Side-chain replacements in a minibinder against a DUF218 domain-containing protein

The target was a DUF218 domain-containing protein from Acetobacteraceae.

Target sequence: MSGRPVIIIFGAAIRPDGSPSLALRRRIQAAASFGATLDDPLFIPTGGQGKYGEPESVVMARLLQDLGVPHSAIRQEPTATDTLESAVACARMLKGHEGPVWAASSGYHLPRCVMLLRLMGLPARAAPAPEAAMDWRDRWWWRLREGAALPVDAVLGLAARWRGFRR

Starting binder sequence: NKLREALKIFIQEMIAFYAEMLKLAEEELEKTDPEDHDYLDAVLHEVAYYRYMHKKYIQLFELFFLS

Predicted starting complex, target first:
């Protein structure tokens, strides 16, 4: 039990009709493929209720099951409404965990996901990124936007960790 | 002090900026053909980003100036 690999899958948009965006679908496919190379991984889809449809974690869990991941290997985190909240919630779920921790997300987003998980005390590493859901110009533009988010997330993430220690 | 006030103004400007960007992205989402999946997904991604940044700058303001 100790040492079980964990794959934390960060959510992406749900369309107005309740279906997953292409980015979300590709994140799940890549995470499941990577998980097949590991020994009995636990999948943690994280993401709560967005504007449309069901909570992202519920949609992701269903997608994982459709790809053959058994229900017993899936532990949903359905409360987080943003990346920082996901990192905090997953760190709480994994308190005392001693196995490898992998972050699964789109390539442009992985640096921020890994940073936040590591700030919360998890020994996170990036899982292989899925094929991009957008062209190279949009990917580069999004890397810049991710860069703009990093300093704000670093400050708020440290504050969240401090509040956790003081409670 | 001048540094603290400059930071407060900067954060307030970022809150206002991301609020406007979110509003524009949400308006674009309302205009988007739900069957144009590529464009729909791109607009949804923009809405999510601006909502995130708006929320985070509000939280940053609360951390530094309302605690």
């Amino acid at each position: 039990m100790s040492g079980r690999p964990v794959i934390i899958i960060f959510g992406a948009a749900i369309r107005p009709d309740g279906s997953p965006s292409l980015a979300l679908r590709r994140r799940i496919q890549a995470a499941a493929s990577f998980g097949a190379t590991l020994d009995d991984p636990l999948f943690i889809p994280t993401g709560g209720q967005g504007k449309y449809g069901e909570p992202e974690s519920v949609v992701m869990a269903r997608l994982l099951q459709d790809l053959g991941v058994p229900h017993s290997a899936i532990r949903q985190e359905p409360t987080a409404t943003d990346t920082l909240e996901s990192a905090v919630a997953c760190a709480r779920m994994l308190k005392g965990h001693e196995g490898p921790v992998w972050a699964a997300s789109s390539g442009y987003h992985l640096p921020r996901c890994v940073m936040l998980l590591r700030l919360m005390g998890l020994p996170a590493r990036a899982a292989p990124a899925p094929e991009a859901a957008m062209d190279w110009r949009d990917r580069w533009w999004w890397r810049l936007r991710e860069g703009a988010a990093l300093p704000v997330d670093a400050v708020l993430g440290l504050a969240a960790r401090w509040r956790g220690f003081r409670r | 002090n001048k540094l603290r006030e400059a930071l407060k103004i900067f954060i307030q400007e970022m809150i206002a900026f991301y609020a406007e960007m979110l509003k524009l992205a949400e308006e674009e989402l309302e205009k988007t053909d739900p069957e144009d999946h590529d464009y729909l997904d791109a607009v949804l991604h923009e809405v999510a980003y601006y909502r995130y940044m708006h929320k985070k700058y509000i939280q940053l303001f609360e951390l530094f100036f309302l605690s």

All structures and binding outcomes described here were predicted by computer, and none was measured.

Round 1. The binder first received Y52R/K56Y, both in its second helix. Y52 had rested against the target's D82, T83, R112 and D153, hydrogen bonding to R112 and D153, while K56 had formed a salt bridge with target D82 and touched L84 and L156. The variant ranked far lower than the starting design and was dropped. It could not be placed reliably on the target. Losing the tyrosine's hydrogen bonds or the lysine's charge pairing could each have been costly, but the paired change left their shares unknown.

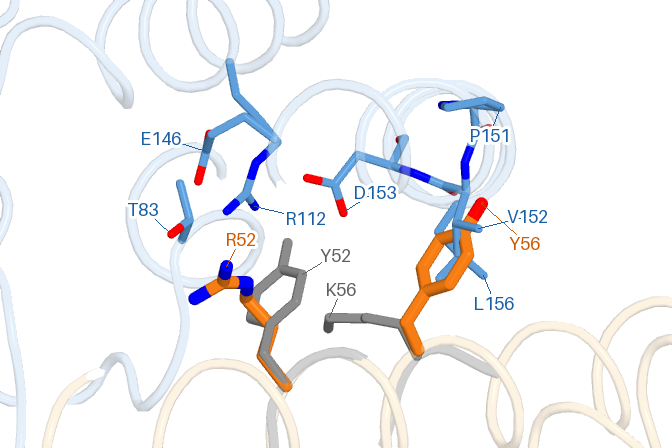
Y52R/K56Y overlaid on the earlier design's pose near target T83, R112, D153 and L156, with old side chains gray, new ones orange and target residues blue. Dashes in these pictures mark polar contacts in a single prediction; some don't hold up in repeat predictions, and the text doesn't count them.

Round 2. L60F put an aromatic ring in place of a second-helix leucine that lay against V155 and L156 on a target helix. The result was a poorer predicted binder than the starting design, so leucine stayed. No dependable model of the complex emerged. Since phenylalanine is also hydrophobic, the likely problem was size or shape: a rigid ring may have fitted this aliphatic surface less well.

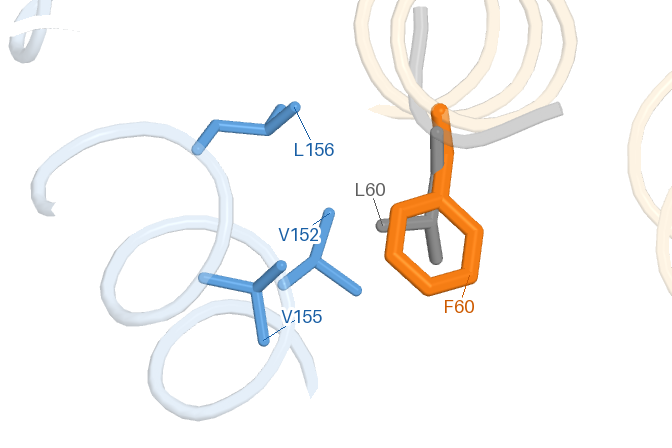
L60F beside target V152, V155 and L156.

Round 3. The same leucine, the partner of target V155 and L156, was given a charged replacement, L60K. By the score, this was far inferior to the starting design, and it was discarded. Its position on the target was uncertain, but lysine would plausibly have paid to shed water from its charge beside nonpolar side chains that offered nothing in return.

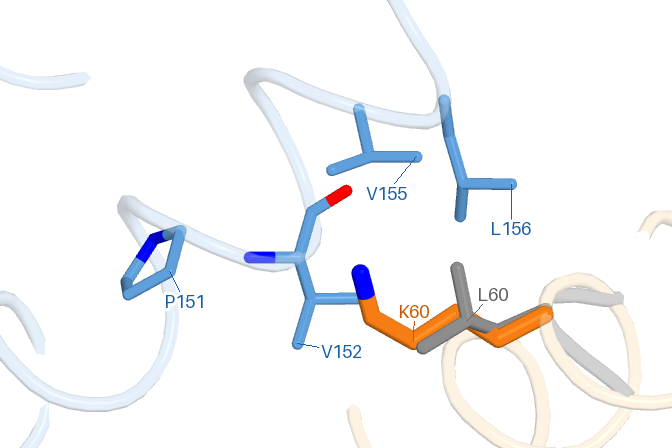
L60K superimposed on the earlier design's pose, with target P151, V152, V155 and L156.

Round 4. H37Y changed a histidine early in the binder's second helix that leaned on R15, in a target loop. The variant ranked higher than the starting design and became the best design so far. Y37 touched the same arginine, so no new partner explained the gain. Its larger ring may have given the flat guanidinium group a better surface to lie against.

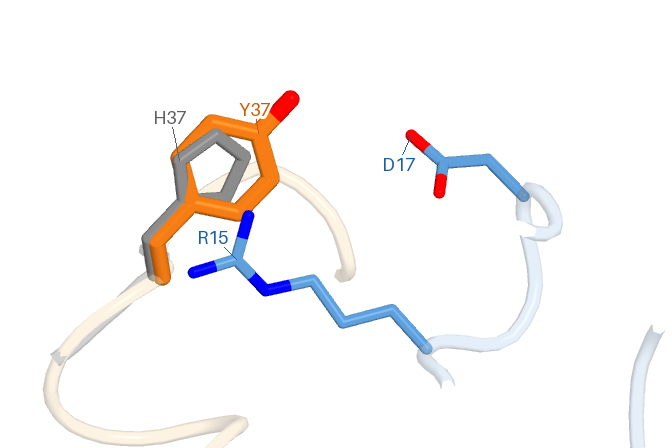
H37Y with target R15 and D17.

Round 5. N1S/H45M combined replacements at the binder's N terminus and in its second helix. N1 had no lasting contact with the target, whereas H45 hydrogen bonded to target Y108 and sat against both Y108 and W142. This was a far better predicted binder than the best design so far, and both replacements were carried forward. S1 stayed out of the interface. M45 gave up the hydrogen bond, kept both aromatic neighbors and reached target M134, while binder E46 lost contact with W142. A flexible, nonpolar methionine plausibly suited that hydrophobic cluster, although neither replacement was tested alone.

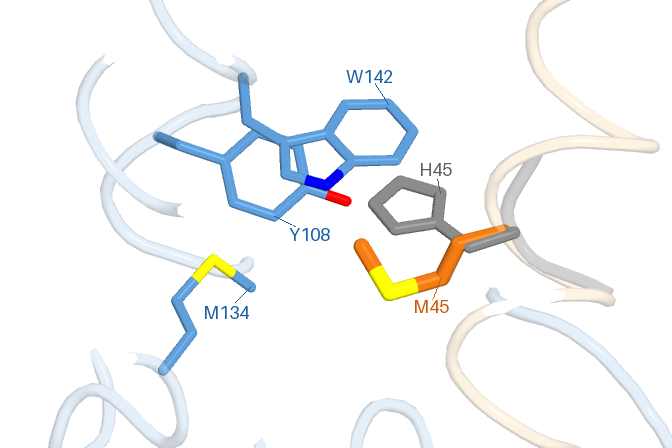
H45M among target Y108, M134 and W142.

Round 6. M45I exchanged the new methionine, which touched target Y108, M134 and W142, for isoleucine. The design ranked lower than the best so far, and methionine was retained. I45 reached only W142, and binder E46 regained its contact with that tryptophan. Hydrophobicity alone seemed insufficient here, probably because a shorter, beta-branched side chain could not span the cluster.

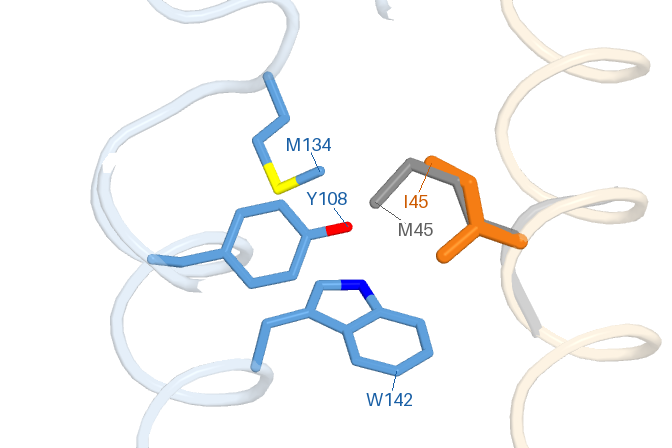
M45I with target Y108, M134 and W142.

Round 7. Next along the helix, E46Y replaced a glutamate that lay against target R145 and formed a salt bridge with it. The variant was superior by the score and took over as the best design so far. Y46 contacted both W142 and R145 on the target and hydrogen bonded to R145, while binder Y50 lost its own hydrogen bond to that arginine. The added aromatic packing apparently outweighed the salt bridge, as can happen when water competes for a charge pair.

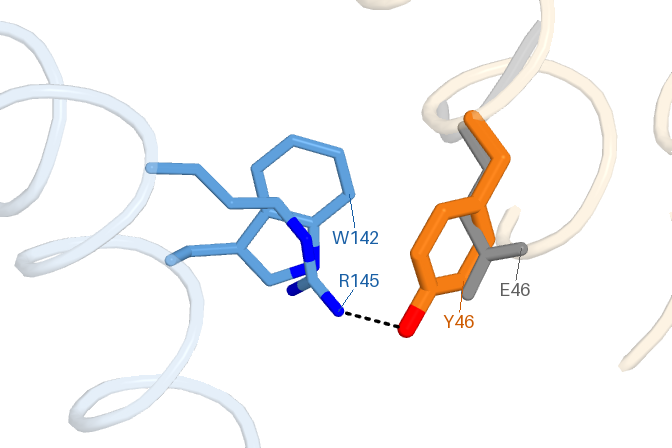
E46Y next to target W142 and R145.

Round 8. A48K placed a long, charged side chain at a second-helix position where alanine made no consistent target contact. It gave a poorer predicted binder than the best design so far and was not kept. K48 did touch target A13 and form a salt bridge with target E56, so the contacts did not account for the decline. Confining and desolvating the lysine may have cost more than the pairing returned.

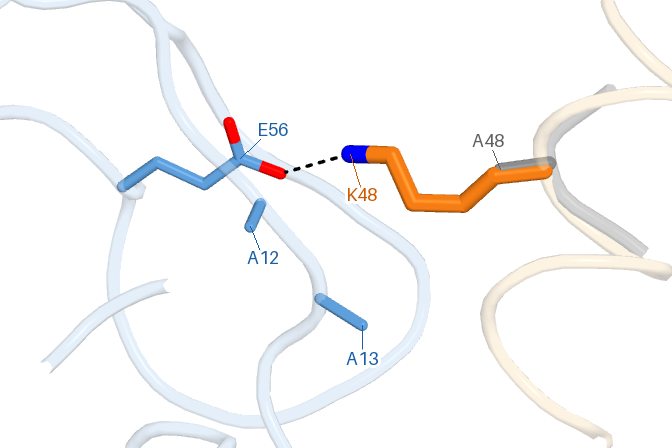
A48K near target A12, A13 and E56.

Round 9. In the loop between the binder's helices, D33H replaced an aspartate that had no regular partner on the target. The ranking was essentially unchanged, and the best design so far kept D33. Histidine found no partner either, which probably explained why the change in charge mattered so little.

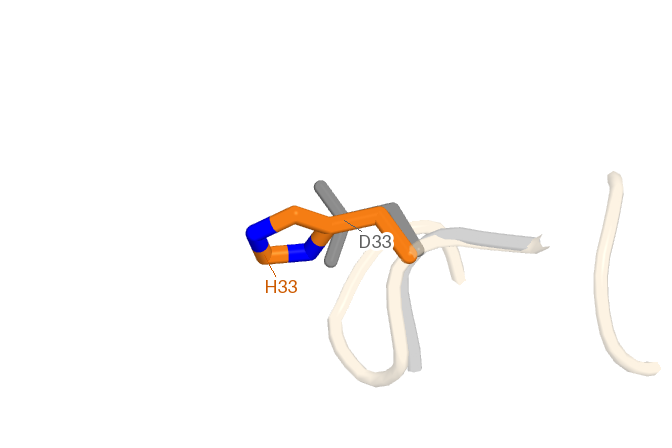
D33H, with no target residue near enough to be drawn.

Round 10. Q59W introduced a bulky ring where the binder's glutamine, in the second helix, touched target L156. This proved inferior by the score to the best design so far, so Q59 remained. W59 kept L156 and added target L84, a wider contact that did not explain the result. One possibility was that it crowded binder K56, which used the same leucines.

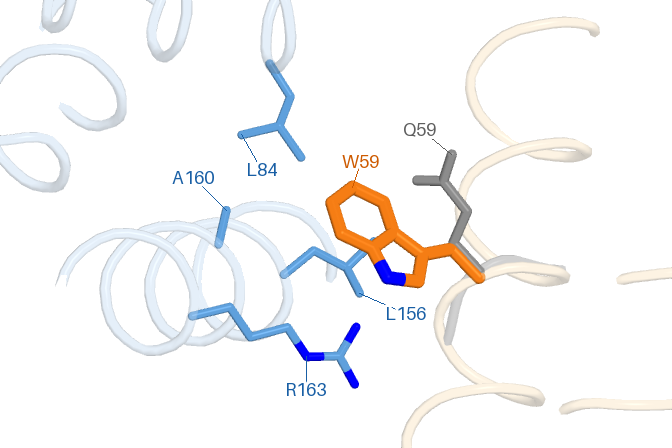
Q59W with target L84, L156, A160 and R163.

Round 11. L40V shortened a second-helix leucine that rested on the target's loop residues R15 and P16. The variant ranked about level with the best design so far and was not adopted. V40 held on to R15 but lost P16, and binder Y46 gained a hydrogen bond to target W141. Either the proline contact was worth little or the new bond made up for it.

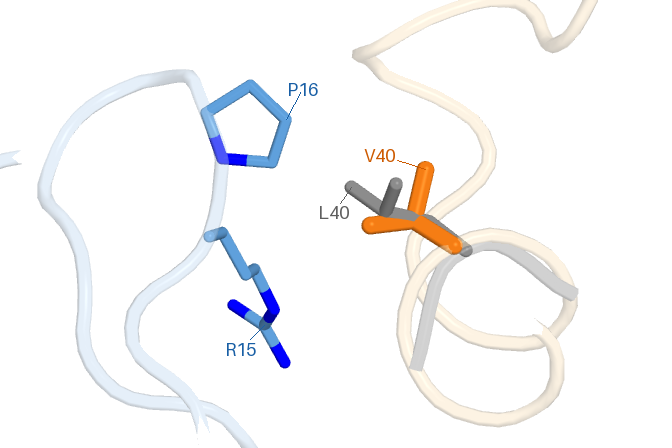
L40V beside target R15 and P16.

Round 12. Y50E put an acidic residue in place of a second-helix tyrosine that by now only grazed target R145. Predicted binding stayed about the same, and the best design so far stood. E50 made no persistent target contact despite the nearby positive charge, and binder Y46 lost its hydrogen bond to R145. This suggested that the ring at position 50 was dispensable, and that Y46 helped mainly through packing.

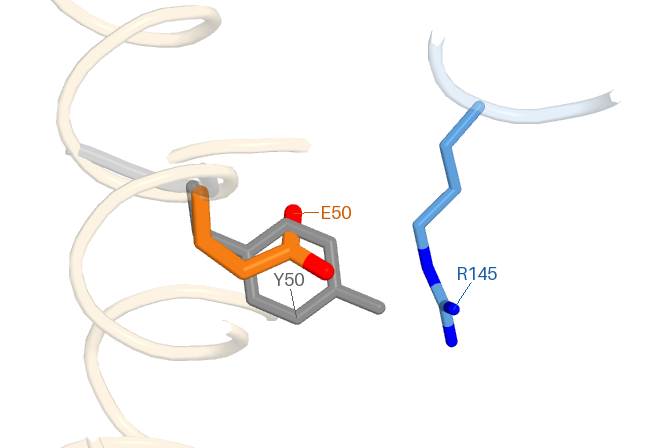
Y50E and target R145.

Round 13. Y57F/L60I made two conservative replacements in the second helix. Y57 had contacted target V152, and L60 had contacted target V155 and L156. Together they ranked lower than the best design so far, and neither was kept. F57 still met V152, I60 kept L156 but traded V155 for V152, and binder K56 also picked up V152. The missing hydroxyl, the altered branching or both could have been responsible.

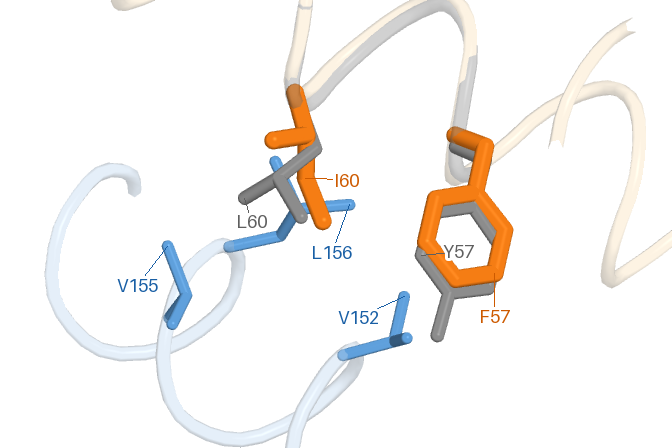
Y57F/L60I with target V152, V155 and L156.

Round 14. Y46D/A48K removed the tyrosine that lay against target W142 and R145 and hydrogen bonded to the latter, and again replaced the alanine that lacked a stable partner. The pair made a poorer predicted binder than the best design so far and was set aside. D46 formed a salt bridge with R145 but missed W142, and binder Y50 recovered its hydrogen bond to R145. K48 touched target A12 and A13 and paired with target E56. Lost aromatic packing may have contributed, but A48K had lowered the ranking alone, so the effect of Y46D remained unclear.

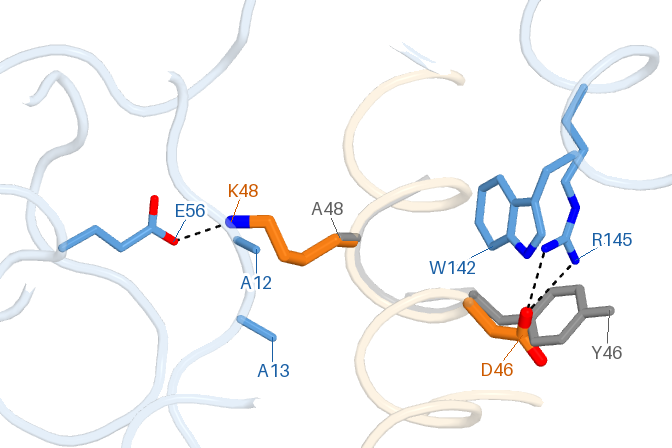
Y46D/A48K with target A12, A13, E56, W142 and R145.

Round 15. L29V trimmed a leucine in the binder's first helix that just brushed the target's Y52. By the score it was comparable to the best design so far, which kept L29. V29 lightly touched target P16 and Y52. Elsewhere, binder E26 gained a salt bridge with target K51, binder K56 settled against target D82, and binder Y46 lost its hydrogen bond to target R145. Position 29 seemed too peripheral for these shifts to amount to much.

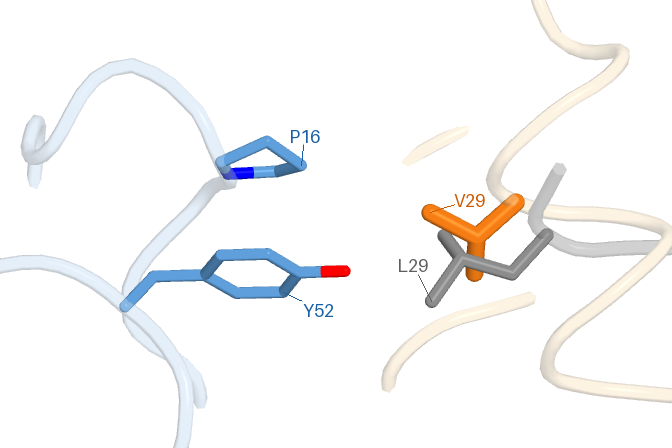
L29V near the target's P16 and Y52.

Round 16. Late in the second helix, L63Y replaced a leucine that sat against target A159. The variant ranked lower than the best design so far, so leucine was kept. Y63 retained A159 and also reached target R163, leaving no obvious cause in the contacts. A larger, partly polar ring may have matched the small alanine surface less well.

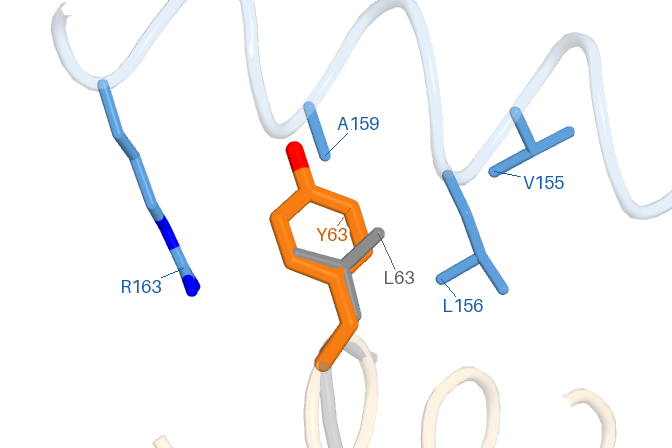
L63Y with target V155, L156, A159 and R163.

Round 17. F64V shrank the neighboring binder residue, a phenylalanine in contact with target V155. It was neither a better nor a poorer predicted binder than the best design so far, and was not carried forward. V64 no longer held a target contact, while binder M53, K56 and L60 each gained one with target V152. The ring was either a minor contributor or was compensated for by that repacking.

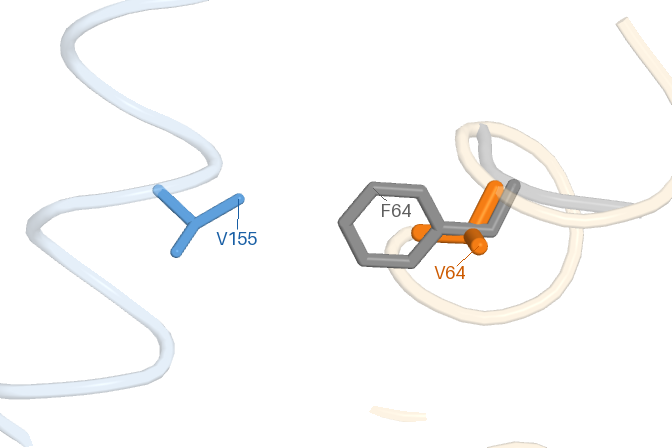
F64V beside target V155.

Round 18. K56V replaced the binder lysine that paired with target D82 and lay along target L84 and L156. The design was far inferior by the score to the best so far, and K56 stayed. No trustworthy bound arrangement was found. Lysine probably served a double purpose, with its hydrocarbon stem against the leucines and its charged tip at the aspartate. Valine lacked both the reach and the charge, and is also less favorable in a helix. The result was consistent with round 1, which had also removed this lysine.

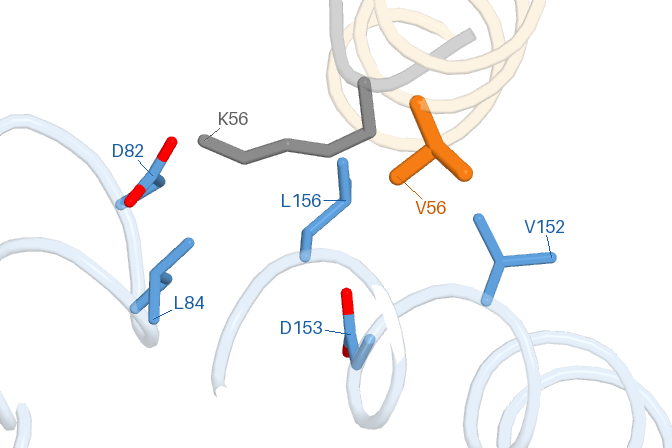
K56V with target D82, L84, V152, D153 and L156.

Round 19. Y57K put a lysine where the binder's tyrosine covered target V152. The variant ranked far lower than the best design so far and was rejected. Its contacts could not be modelled with confidence. As with L60K, the likely cause was a charge facing the nonpolar side of this target helix, here combined with the loss of a broad ring.

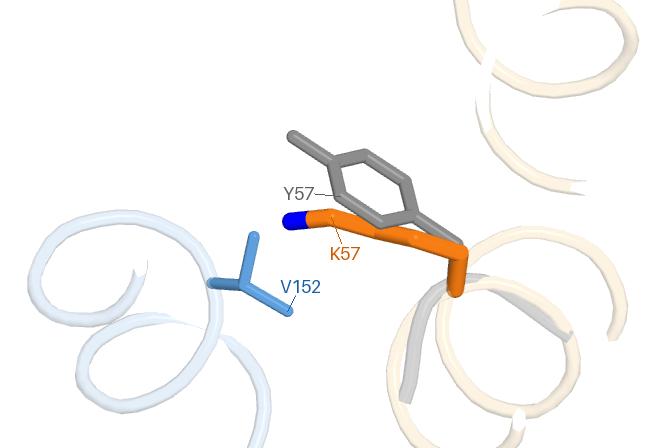
Y57K laid over the earlier design's pose, with target V152.

The best design overall came from round 7 and carried N1S/H37Y/H45M/E46Y. It was a far better predicted binder than the starting design, and its interface was modelled with confidence.

Final binder sequence: SKLREALKIFIQEMIAFYAEMLKLAEEELEKTDPEDYDYLDAVLMYVAYYRYMHKKYIQLFELFFLS

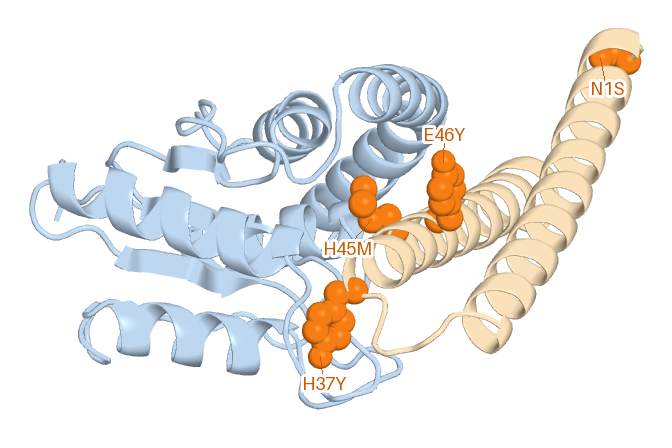
The whole final complex, with the target pale blue, the binder pale orange and the side chains that differ from the start as orange spheres.

For this target, the predictions favored an interface carried by the binder's second helix. At its beginning, tyrosine was preferred to histidine at position 37 against target R15, which binder L40, D41 and L44 also engaged. In the middle, they favored a long, flexible methionine at 45 for target Y108, M134 and W142, and a tyrosine at 46 that joined binder Y49 against target W142 and R145.

Further along, the favored design kept Y52 hydrogen bonded to target R112 and D153, and K55 paired with target D82 and E85, although neither binder residue was changed alone. The clearest predicted needs were lysine at 56 for target D82 and the nearby leucines, tyrosine at 57 for target V152, and leucines at 60 and 63 for target V155, L156 and A159. Binder positions 29, 33, 40, 50 and 64 each tolerated the one replacement tried.

The predictions disfavored lysine at binder positions 48, 57 and 60, beta-branched residues at 45 and 56, and bulky aromatics at 59, 60 and 63. Several of those variants added contacts and still ranked lower, so a new contact or salt bridge was not by itself a reason to expect tighter binding.